Substitutions in a nanobody against a Roseivirga LytTR-type domain

The target is an HTH LytTR-type domain-containing protein from Roseivirga, possibly just one domain of it.

Target sequence: MRKENNILIPTTKGVQLEKIKNILCVCAEGSYSELILTSGAKHMISKNLSNLTSLLPDQTFFRIHSSVIINISHIVEIIENEVVMTNDFHFPIAQRRKKEFLEFLKRNSLAL

Starting nanobody, numbered sequentially like the target: EVQLVESGGGLVQAGGSLRLSCVASGIILENRSLAWYRQPPGNERDWVATINRERTFYADSVKGRFTVSRDNAKNTLYLQMNSLEPEDTATYYCWDGRSKIWGQGTLVTVSS

All structures and binding effects here are computed, and would need confirming by experiment.

The first variant is S33H. The binder's S33, in CDR1, lies against target H90 and hydrogen bonds to its backbone. Owing to S33H, the complex is predicted to weaken. No reliable binding mode emerges, possibly because a ring cannot fit where serine sits so close to the target's main chain.

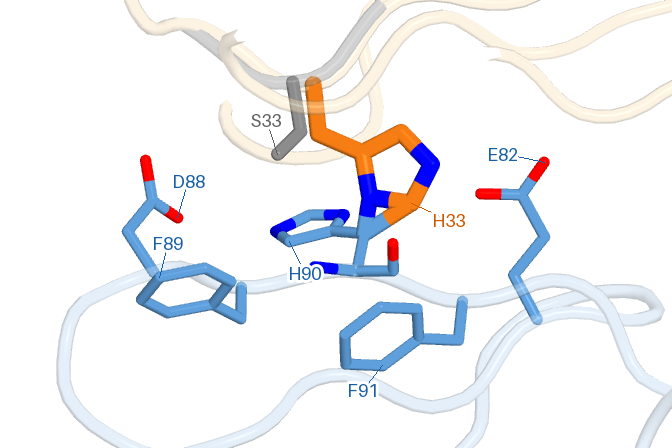
S33H near target F89, H90 and F91, with the old side chain gray, the new one orange and target residues blue. The close-ups each come from a single predicted structure, whose polar contacts are dashed; the text counts only contacts that most of the models share.

Next is R53K in CDR2, where the arginine rests on target F89 and hydrogen bonds to the backbone of target N87. Incorporating it should leave affinity about the same. Lysine only grazes F89 and lacks the hydrogen bond, which suggests that bond is dispensable, while binder W95 picks up target I79. The parent sequence keeps arginine.

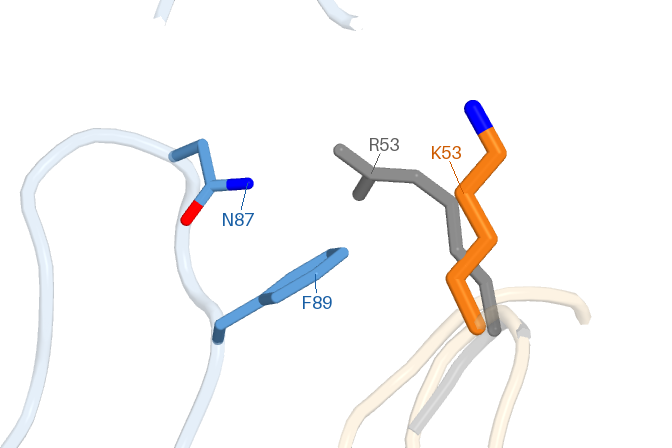
R53K beside target N87 and F89.

S33Y with W95N replaces the serine at target H90 and a CDR3 tryptophan that packs against target E80 and hydrogen bonds to E82. The predicted verdict is a severely impaired binder. It has no convincing docked position. Crowding at 33 and lost aromatic surface at 95 could each contribute.

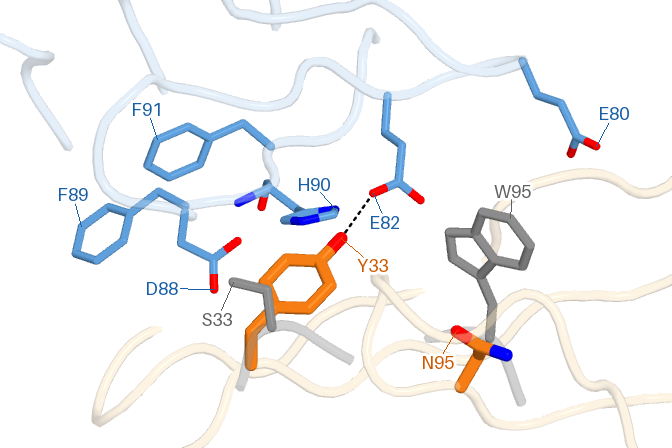
S33Y and W95N with target E80, E82 and H90.

R55S changes a CDR2 arginine that touches target C27 and forms salt bridges with target E29 and E34. For this variant, the modelled interface binds better. The binder shifts, and S55 hydrogen bonds to target K42 and touches F89. Binder F57 gains target I36 and F89, and binder K63 bonds to the backbone of target A28. Binder E54 leaves target E34, giving up its salt bridge to K42, and binder W102 loses target E80. Better packing and less repulsion plausibly outweigh the lost contacts. R55S joins the parent sequence.

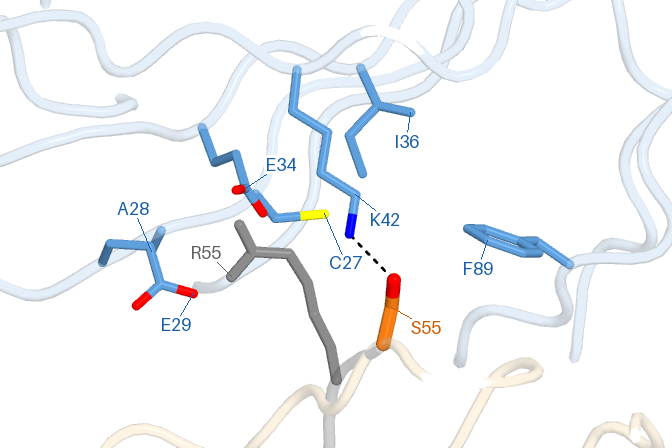
R55S with target C27, E29, E34, K42 and F89.

R53S shortens the arginine that reaches target N87 and F89. Owing to this substitution, the computed complex weakens. Serine hardly reaches F89, binder S55 and F57 both lose that ring, and F57 also leaves target I36. Since lysine is tolerated, length or positive charge at 53 may help steady the loop.

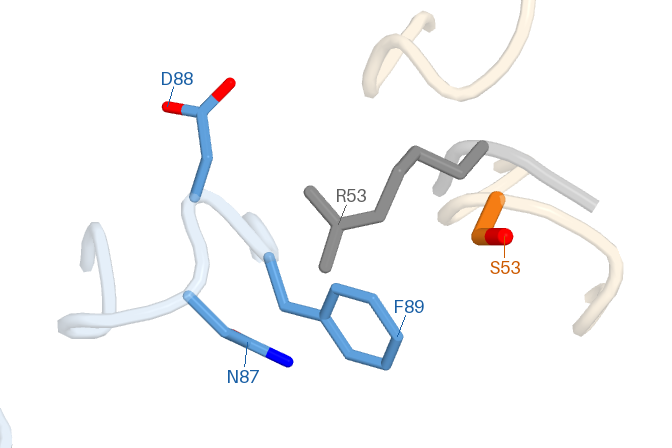
R53S beside target N87, D88 and F89.

G97N and R98W come together in CDR3. The glycine just brushes target I79, E82 and H90, and the arginine forms a salt bridge with target D88. Incorporating both is predicted to reduce affinity sharply. The binder finds no dependable placement, perhaps because it loses a charge pair, a glycine the loop needs, or both.

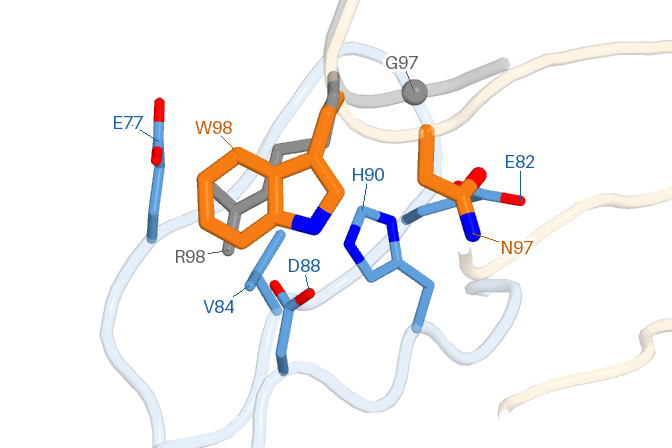
G97N and R98W laid onto the parent's pose, near target E82, D88 and H90.

R53T with K100E alters the contact with target N87 and F89, along with a CDR3 lysine lying on target I79. The computed verdict is a much poorer binder, with no trustworthy pose. Threonine may be too short, as serine seems to be, and glutamate may be repelled by the target's nearby E77.

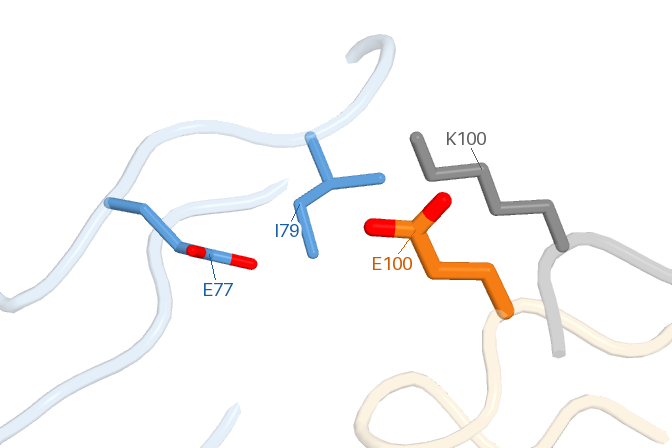
K100E near target E77 and I79.

N52D changes a CDR2 asparagine that packs against target F89 and hydrogen bonds to the backbone of H90. The interface is predicted to bind far worse, and no clear arrangement forms. Aspartate is nearly the same shape, so chemistry is the likely cause: it cannot donate a side-chain hydrogen bond, and it brings negative charge toward target D88.

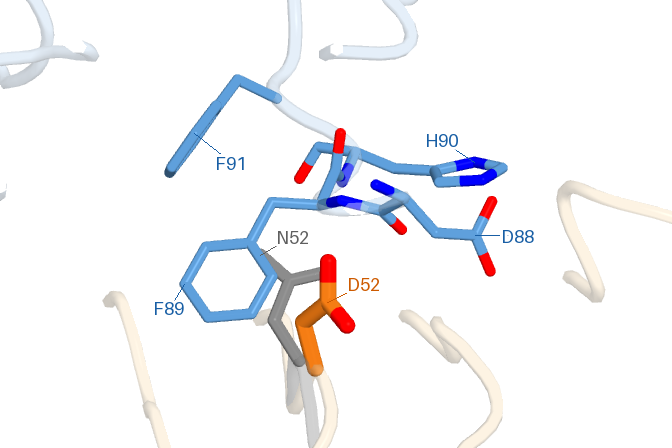
N52D laid onto the parent's pose, near target D88, F89 and H90.

N52Y puts an aromatic ring at that same contact with target F89 and H90. Owing to N52Y, the modelled complex weakens greatly, again without a credible pose. Taken with aspartate, this suggests the site needs a side chain that is both compact and neutral, ideally an amide.

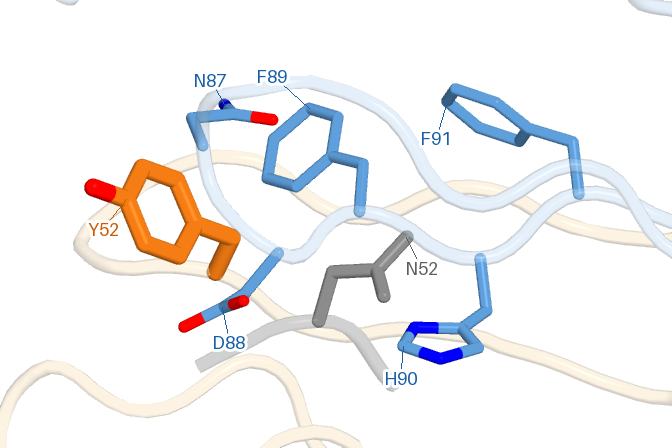
N52Y near target D88, F89, H90 and F91.

S55E and F57Y are paired in CDR2. The serine contacts target K42 and F89, while the phenylalanine packs against target C27, I36, F89 and F91. Incorporating the pair is expected to reduce affinity. E55 makes a salt bridge with K42 and still touches F89, but Y57 retains only C27 and F91. The lost hydrophobic packing may outweigh the new charge pair, though neither substitution is tested alone.

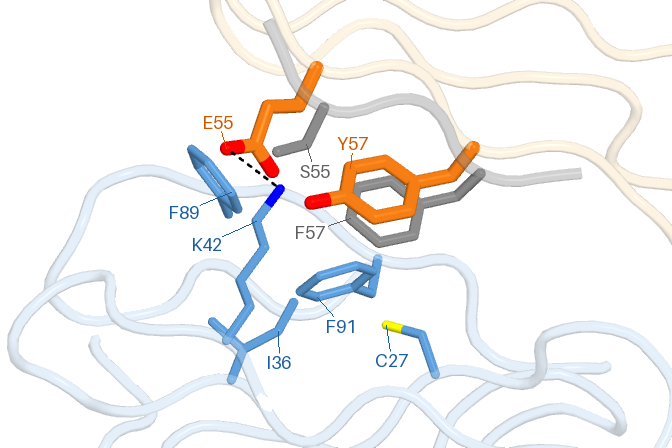
S55E and F57Y with target C27, I36, K42, F89 and F91.

T50L with E54R changes two lightly engaged CDR2 residues: the threonine skims target H90, and the glutamate has no lasting contact. The predicted verdict is an improved binder. L50 packs against target E82, H90 and P92, while R54 lies on target C27, E34 and F89 and forms salt bridges with E29 and E34.

The binder also shifts. Its S33 regains the backbone bond to target H90, and its framework Y37 engages target E80 and the N81 backbone, while S55 lets go of target K42 and F89, and binder W47 leaves target H65. Filling a gap and matching an acidic patch probably both help, but their shares cannot be separated. Both enter the parent sequence.

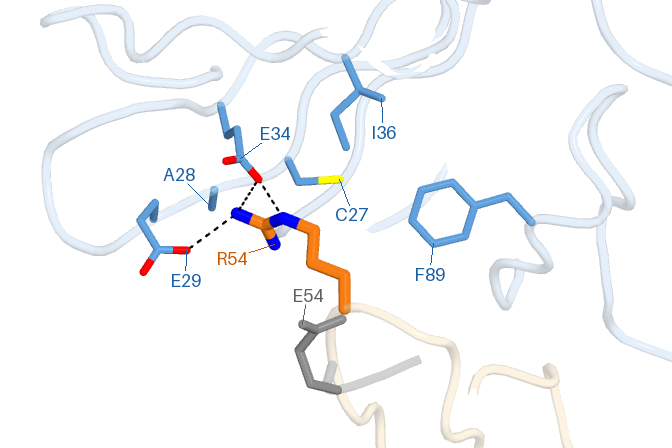
E54R, with the old binder laid onto the new pose, near target C27, E29, E34 and F89.

R53L with R54K replaces the arginine at target N87 and F89 and the one bridging target E29 and E34. This variant's interface is computed to bind worse. L53 keeps F89 without the N87 bond. K54 keeps both salt bridges but trades F89 for target I36, and binder N52 also loses F89. Thinner coverage of that ring may be the cost.

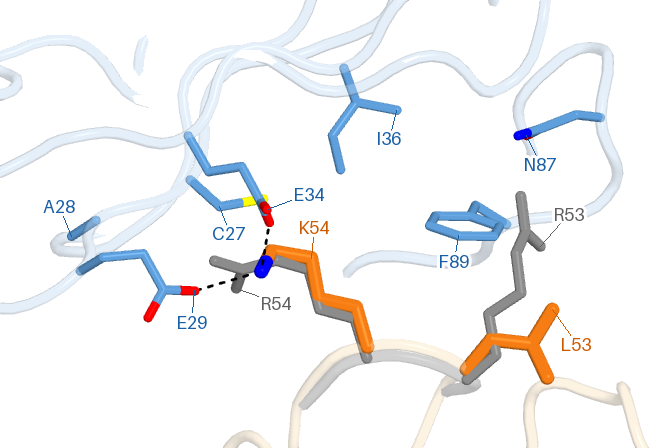
R53L and R54K with target E29, E34, I36, N87 and F89.

L50T with R98S changes the leucine on target E82, H90 and P92 and the arginine paired with target D88. Owing to these two, the complex is expected to weaken greatly. Both new residues make only glancing contact, and the binder moves. Its W47 and F57 gain target H65 and C27 respectively, but S33 loses its bond to target H90 and Y37 leaves target E80 and N81. Either shortened side chain could be responsible.

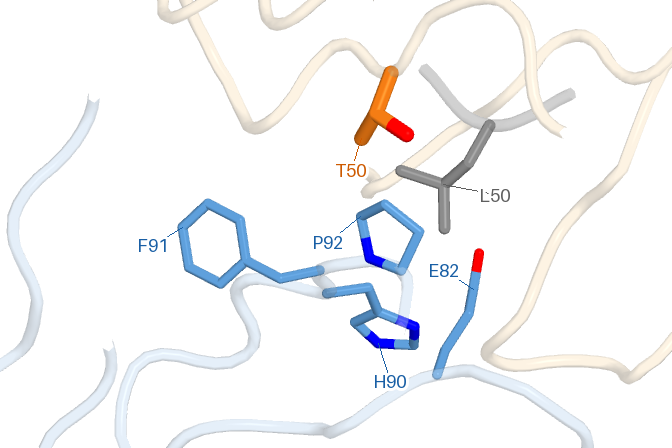
L50T beside target E82, H90, F91 and P92.

R53K with R54D again changes the arginines at target N87 and F89 and at target E29 and E34. Incorporating them lowers predicted affinity. K53 still touches F89, and D54 pairs with target K42 but sits close to the like-charged E34. As R53K alone is about neutral in the starting sequence, the charge reversal is the likelier culprit.

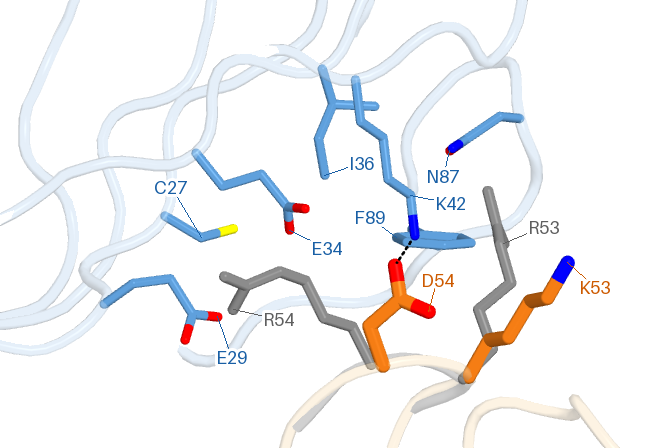
R53K and R54D with target E29, E34, K42 and F89.

L50F with R54K replaces the leucine on target E82, H90 and P92 and the arginine at the target's E29/E34 patch. The modelled verdict is an impaired binder. F50 adds target F91, K54 holds both salt bridges, and binder D46 and W47 gain framework contacts. However, binder S33 loses its bond to target H90, and Y37 loses target E80 and E82. The larger ring may displace these neighbors, although lysine could share the blame.

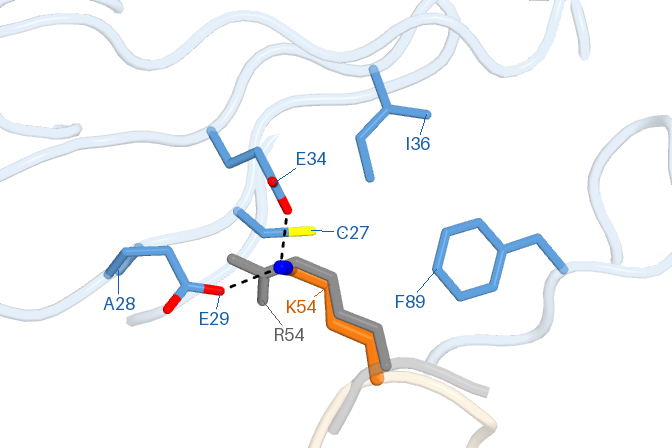
R54K with target C27, E29, E34, I36 and F89.

L50M with K100R changes that same leucine and the lysine that now pairs with target E77 and lies on I79. The interface is predicted to bind worse. M50 keeps leucine's partners and adds target F91, R100 keeps both of lysine's, and binder R98 merely loses some packing on target D88. The contacts don't really explain the drop.

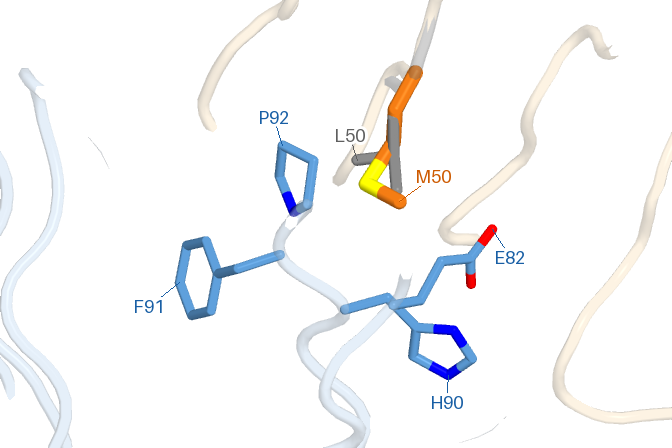
L50M beside target E82, H90, F91 and P92.

K100I changes only the lysine at target E77 and I79. Owing to K100I, the computed complex becomes far weaker. Isoleucine makes no persistent contact, binder W95 loses its hydrogen bond to target E82, and binder R98 stops packing on target D88. The lysine's reach and charge seem to help hold CDR3 against the target.

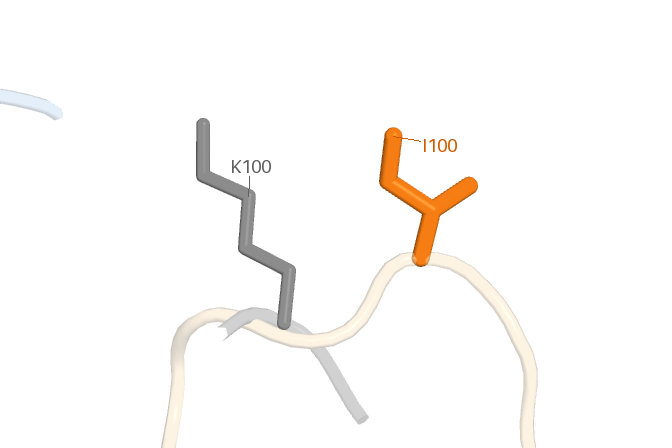
K100I, with the old binder laid onto the new pose.

W95Y replaces the tryptophan that covers target I79 and E80 and hydrogen bonds to E82. Incorporating it leaves predicted affinity essentially unchanged. Tyrosine packs against E80 and E82 without that hydrogen bond, suggesting that either aromatic ring can serve. The parent sequence keeps tryptophan.

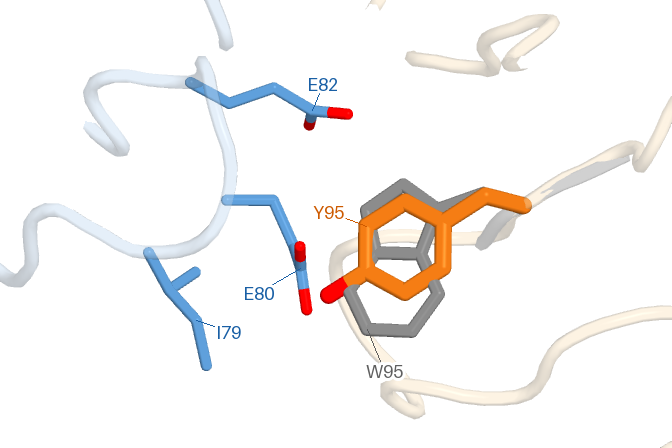
W95Y with target I79, E80 and E82.

The best design overall carries T50L, E54R and R55S. It is predicted to bind far better than the starting nanobody, with a confidently modelled interface.

Final sequence: EVQLVESGGGLVQAGGSLRLSCVASGIILENRSLAWYRQPPGNERDWVALINRRSTFYADSVKGRFTVSRDNAKNTLYLQMNSLEPEDTATYYCWDGRSKIWGQGTLVTVSS

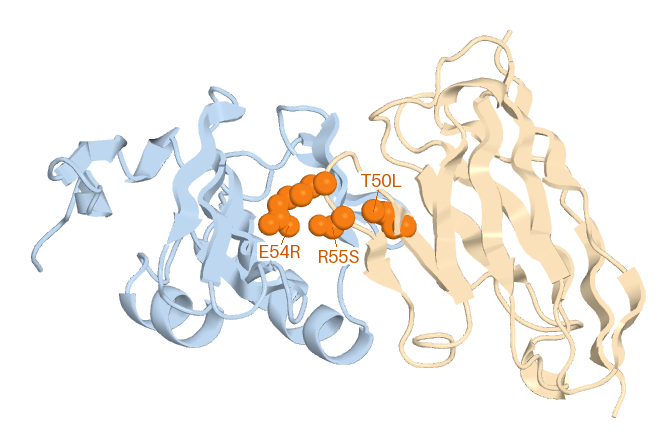
The whole final complex, with the target pale blue, the binder pale orange and side chains that differ from the start as orange spheres.

The predictions favor a binder that fits closely along the target strand from F89 to P92. That means small, neutral hydrogen bonders at binder S33 and N52 against the H90 backbone, leucine at 50 over target H90 and P92, and phenylalanine at 57 on target H65, V68, F91 and P92. Binder Y37, W47, W102 and an aromatic residue at 95 cover the target's I79 to E82 stretch.

Around that core, they favor long, positive side chains: binder R54 for target E29 and E34, R98 for target D88, K100 for target E77, and arginine or lysine at 53 beside target F89. Binder position 55 does best as serine among the residues tried, and the preferences at 50, 54, 57 and 98 rest on paired substitutions. The modelled results argue against bulk at 33 or 52, acids at 52 or 54, a short residue at 53 and an uncharged replacement for K100. An added contact or salt bridge is not enough by itself, especially when neighboring residues lose theirs.